Client: The target is a PqqD family protein from an unclassified Bacteroidota bacterium, possibly a single domain, and the binder is a nanobody.

Target: MDKKYVRKKELLSSRMDNEIVMMHPESGKYFALNPVASRIWDLLETPHNLNELIEKLLKEFDVSEETCCKEVSAFLKEMSEKKLVVISEQG

Starting nanobody: QVKLQESGGGLVQPGESLTLSCAVSVRGITPDTMGWYRQAPGKQREMVASIAIGGITNYLDSVKGRFTVSRDNTKNTVKLQMNSLKPEDTAIYYCNARIAHRFYSEFYWGQGTQVTVSS

Where is the site?

Consultant: It spans the target's strand around F31 and A32, the loop at N34, and a helix bearing E71, F75, E78 and K82. The nanobody reaches it through its CDR3 loop. All structures and outcomes here are computed, so real binding may differ.

Numbering is sequential along each chain. Mutations and positions from 96 upward belong to the binder; other residues are the target's unless specified. Each design is compared with the template, the best so far.

Client: After R102S, S105F and E106N, does the binder bind more or less avidly?

Consultant: Far less avidly, the prediction says. R102 forms a salt bridge with E71, S105 pairs its backbone with A32, and E106 only grazes the strand. The variant has no reliable pose. Losing the bridge may matter, but the mutations can't be separated.

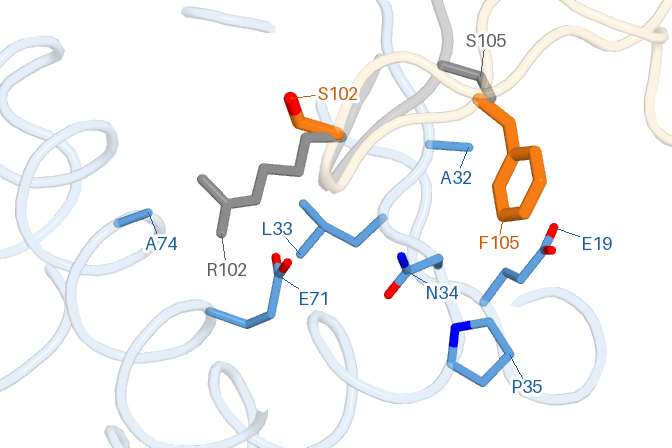
S105F and R102S near A32, N34 and E71, with old side chains gray, new ones orange and target residues blue. Only one of the repeated predictions is pictured each time, with dashes for its possible hydrogen bonds; only those that persist from model to model count as bonds in the text.

Client: Would S105V with Y108K make a stronger or weaker candidate?

Consultant: A much weaker one is predicted, with no dependable placement. Valine could keep the backbone bond to A32, and Y108 has no steady contact to lose, so the contacts don't explain it.

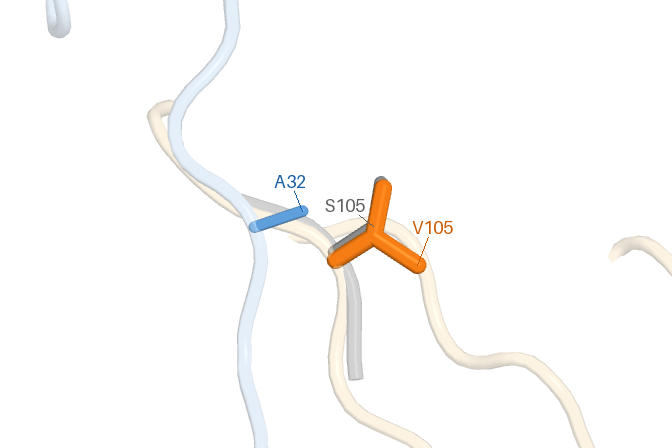
S105V beside A32.

Client: True or false: the R102L, Y104F variant binds less tightly than the template.

Consultant: True, far less tightly in the model, and its position is uncertain. Leucine cannot form the E71 salt bridge, and phenylalanine lacks the hydroxyl Y104 offers to E78 and K82. Either loss could be responsible.

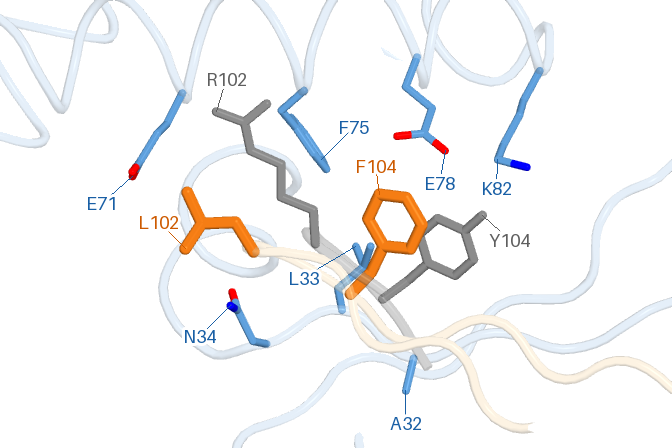
Y104F and R102L near E71, E78 and K82.

Client: What do F103L and F107G do to binding?

Consultant: They strengthen it, by prediction, giving a new template. L103 keeps the backbone bond to N34, stays against E71 and F75, and reaches V36. G107 gives up phenylalanine's packing on F31 and A32 but bonds to Y30's backbone. N96 also bonds to Y30, and Y104 settles against F75 and E78. Closer strand pairing may outweigh the losses, which include R98's salt bridge with E19.

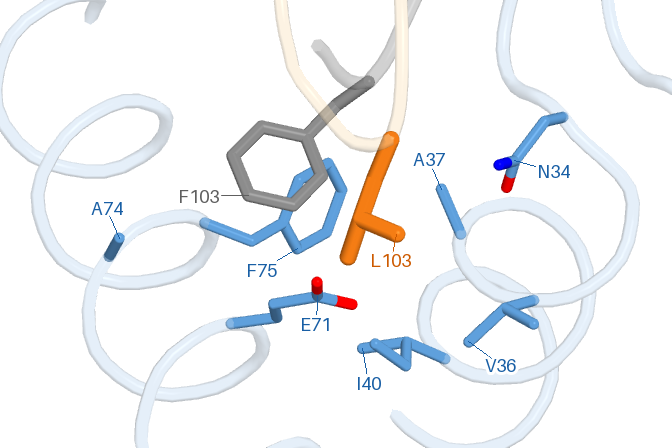
F103L among N34, V36, E71 and F75.

Client: Is the I56T, S105L variant a stronger or weaker candidate?

Consultant: Stronger, as modelled, so both are carried forward. Binder position 56, in CDR2, makes no steady contact either way, and L105 keeps the same backbone bond to A32. The contacts leave the gain unexplained.

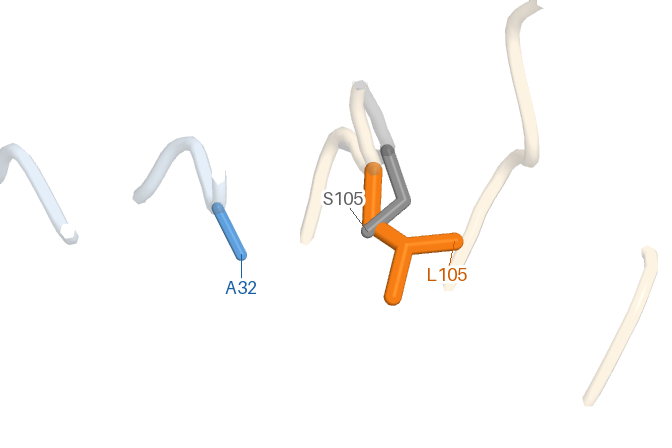
S105L beside A32.

Client: True or false: L103E with G107D loosens binding.

Consultant: True, the predicted drop is large, and no clear pose emerges. Glutamate would put a negative charge against E71 and the nonpolar F75, while aspartate might disturb the pairing with Y30.

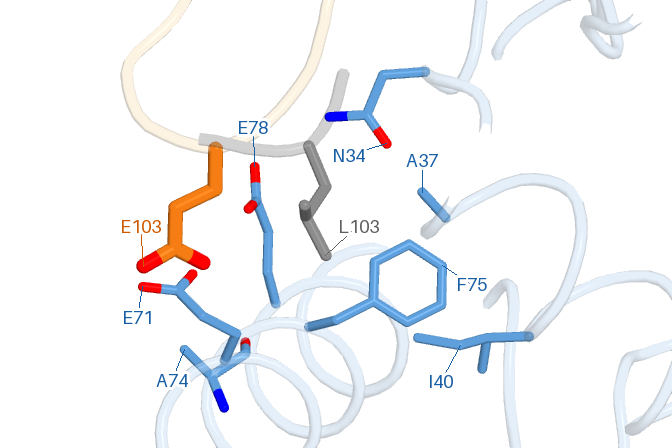
L103E near N34, E71 and F75.

Client: After Y104L, L105Y and Y108W, is binding tighter or looser?

Consultant: Far looser, the model suggests, without a settled pose. Y104 nestles among F31, L33, F75 and M79 and hydrogen-bonds to E78. Leucine would fill less space and lose that bond, though the bulkier residues at 105, by A32, and 108, by K29, may contribute.

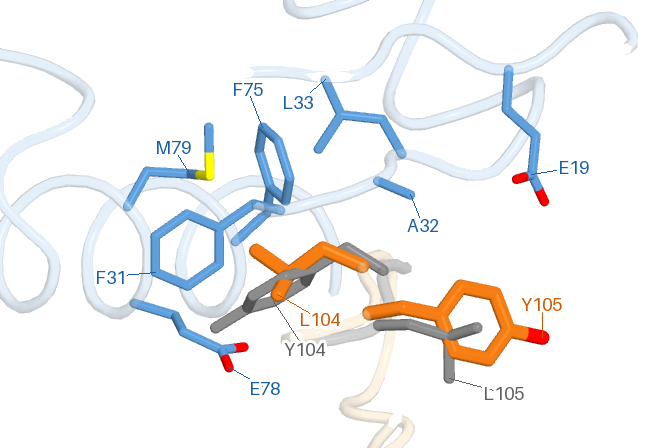
Y104L and L105Y near F31, A32, F75 and E78.

Client: Would L103M, L105V and Y108R give a stronger or weaker candidate?

Consultant: A stronger one is expected, and it becomes the template. M103 reaches V36 and A37 while staying on E71 and F75. V105 keeps the A32 bond, and its branched shape generally suits strands. R108 lies against K29 as tyrosine did, and the binder's K3 gains contact with S27. No single mutation can take the credit.

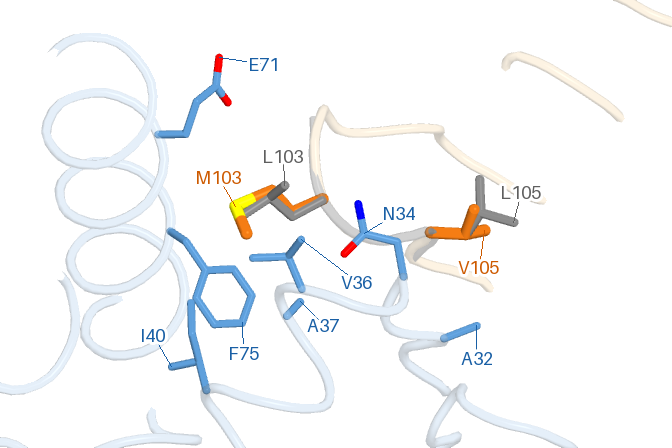
L103M and L105V near A32, V36, A37 and F75.

Client: True or false: the R102G, Y104D variant binds less tightly.

Consultant: True, by a wide predicted margin, and it can't be placed reliably. Glycine removes the E71 salt bridge. Aspartate puts a charge where the ring meets nonpolar residues, close to the acidic E78, which is probably costly.

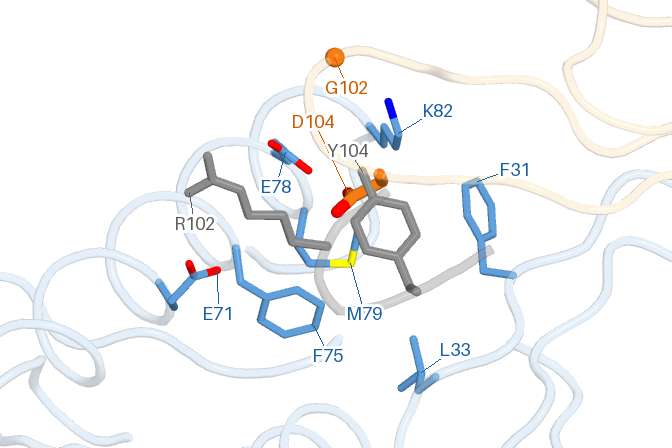
Y104D and R102G laid onto the template's pose, near F31, E71, F75 and E78.

Client: Do R102Y and G107T raise or lower affinity?

Consultant: They sharply lower predicted affinity, leaving the pose unresolved. Tyrosine cannot replace arginine's charge at E71, and threonine adds a branched side chain where glycine pairs with Y30. Either could matter.

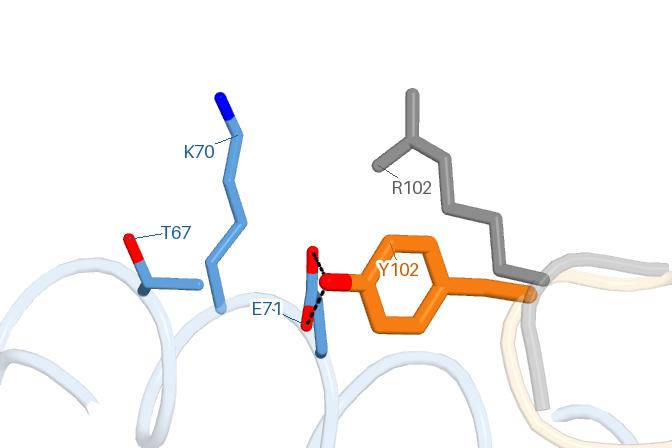
R102Y near T67, K70 and E71.

Client: Is Y104A with R108D a stronger or weaker candidate?

Consultant: Much weaker, computationally, with no trustworthy pose. Alanine would leave the tyrosine's pocket largely empty. Aspartate might seem to suit K29, but any benefit fails to rescue the pair.

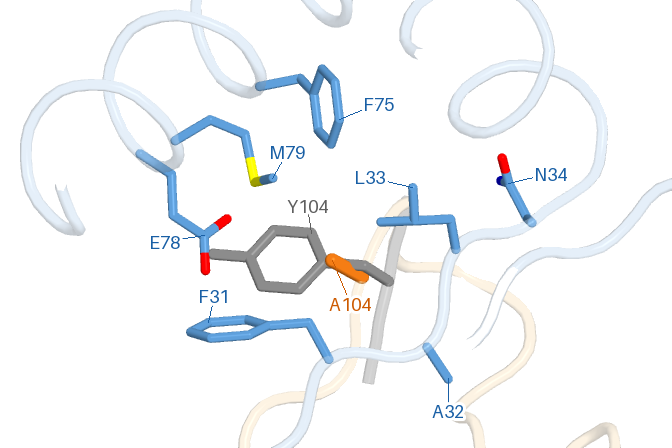
Y104A among F31, L33, F75 and M79.

Client: True or false: G107S with R108K weakens binding.

Consultant: True, greatly so in the prediction, and the placement is uncertain. Lysine keeps the charge beside K29, and serine could in principle still pair with Y30. The contacts don't explain why such modest changes cost so much.

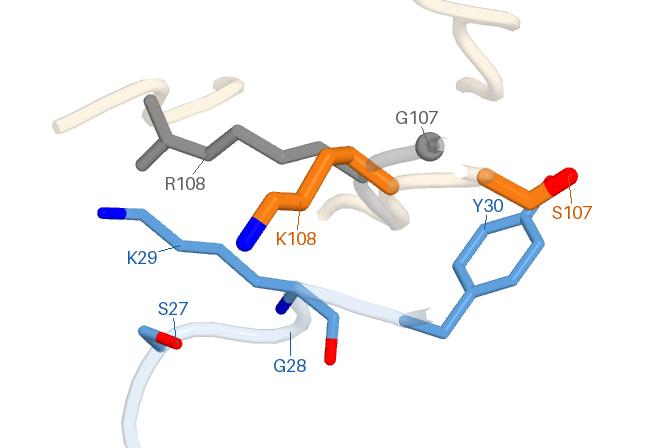
R108K and G107S laid onto the template's pose, near K29 and Y30.

Client: After M103L and V105A, does it bind more or less strongly?

Consultant: Far less strongly, as computed, although the backbone bonds to N34 and A32 survive. L103 trades packing on A37 for N34, and the binder's K3 leaves S27. Leucine has served at 103 before, so I suspect alanine, which favors strands less than valine does.

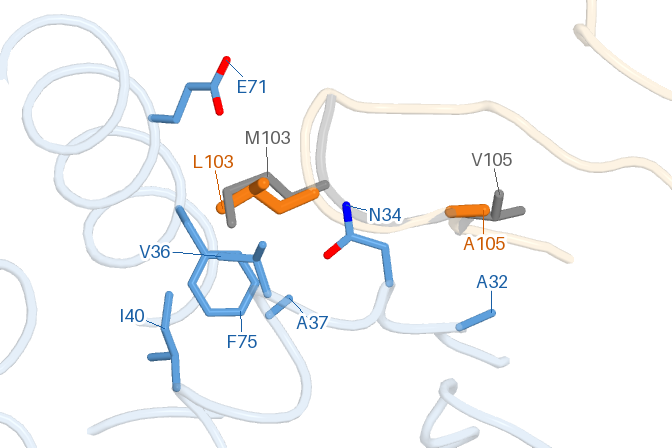
M103L and V105A near A32, N34, V36 and F75.

Client: Would R27S with M103R be stronger or weaker?

Consultant: Neither; predicted binding is about equal, so the template stays. In the binder's CDR1, serine removes a positive charge near K82 and hydrogen-bonds to K29. R103 gains a salt bridge with E71 but loses packing on V36, A37 and F75. These effects may cancel.

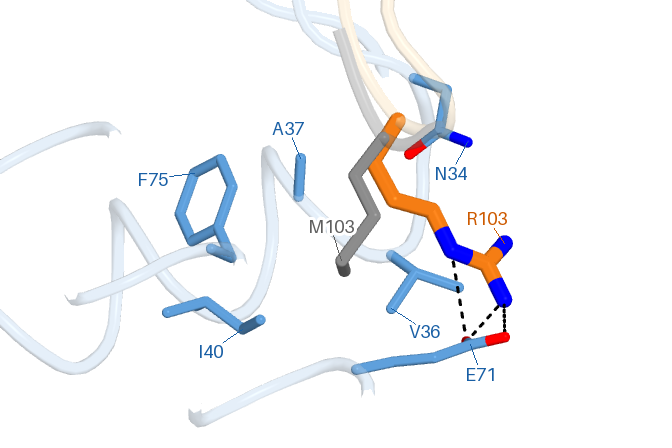
M103R near N34, V36, E71 and F75.

Client: True or false: the Y104W, R108S variant binds less tightly.

Consultant: True, far less tightly in the model. Tryptophan keeps tyrosine's neighbors and the E78 bond, but S108 only brushes K29, and the binder's K3 leaves S27. Lost packing at 108 may be the cause, though a poorer fit of the larger ring remains possible.

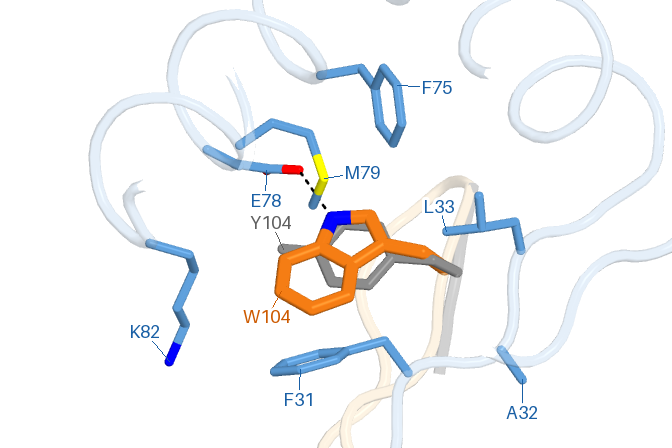
Y104W among F31, L33, F75 and E78.

Client: After I29V and M103L, is binding tighter or looser?

Consultant: Tighter, by prediction, making this the template. Binder position 29, in CDR1, has no steady contact before or after. L103 again packs on N34, V36, E71 and F75, and Y104 loses its packing on K82. The contacts don't explain the gain, but it strengthens my suspicion of V105A earlier.

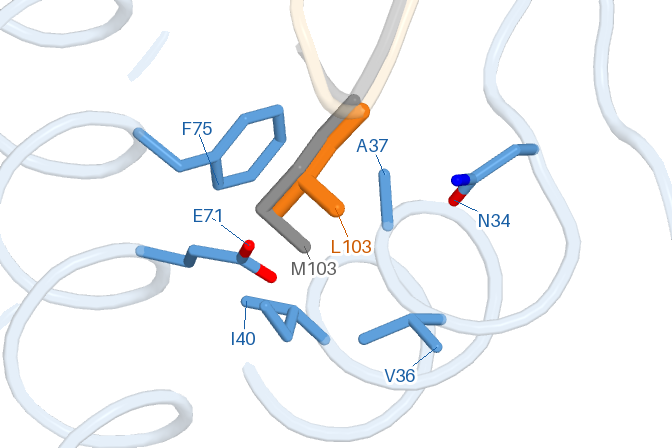
M103L among N34, V36, E71 and F75.

Client: Would L103M, V105S and G107Y make a stronger or weaker candidate?

Consultant: A far weaker one is predicted. All three keep their backbone bonds, M103 regains A37, and Y107 packs on Y30. However, N96 loses its bond to Y30, and R108's positive charge sits near K29's. Tyrosine may displace N96, or serine may support the strand less well than valine.

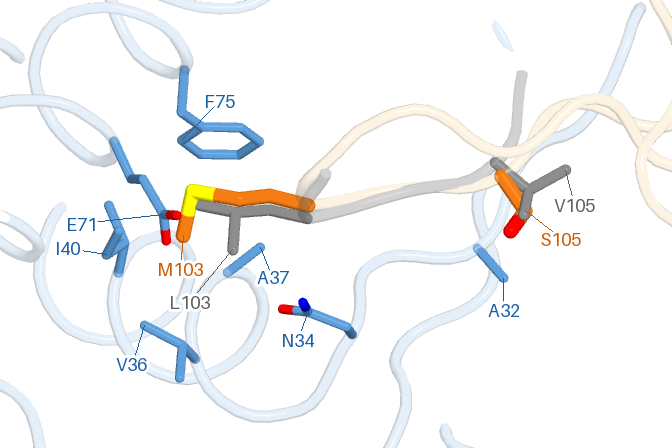
L103M and V105S near A32, V36, A37 and F75.

Client: Which design is best overall?

Consultant: The one carrying I29V, I56T, F103L, S105V, F107G and Y108R. It is predicted to bind far better than the start, with a confidently modelled interface.

Its sequence: QVKLQESGGGLVQPGESLTLSCAVSVRGVTPDTMGWYRQAPGKQREMVASIAIGGTTNYLDSVKGRFTVSRDNTKNTVKLQMNSLKPEDTAIYYCNARIAHRLYVEGRWGQGTQVTVSS

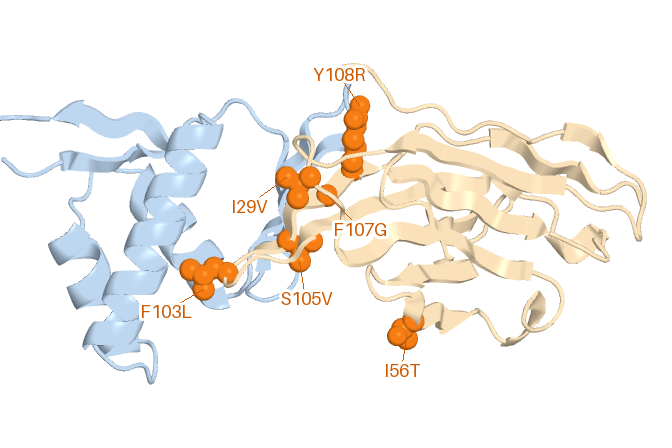
The final complex, with the target pale blue, the binder pale orange and side chains that differ from the start as orange spheres.

Client: What does this target want from a binder?

Consultant: The predictions favor an extended CDR3 whose backbone pairs with the target at N34, A32 and Y30, through positions 103, 105 and 107, with framework W109 continuing to G28.

They favor arginine at 102 for E71, leucine or methionine at 103 against V36 and F75, and tyrosine at 104, packed among F31, L33, F75 and M79 and bonded to E78. Valine or leucine suits 105, glycine suits 107, and arginine at 108 lies along K29. N96 bonds to Y30, and E106 forms a salt bridge with K82.

They disfavor replacing R102, Y104 or G107, putting an acid at 103, or shrinking 105 or 108. Since the mutations always come in groups, these preferences remain inferences.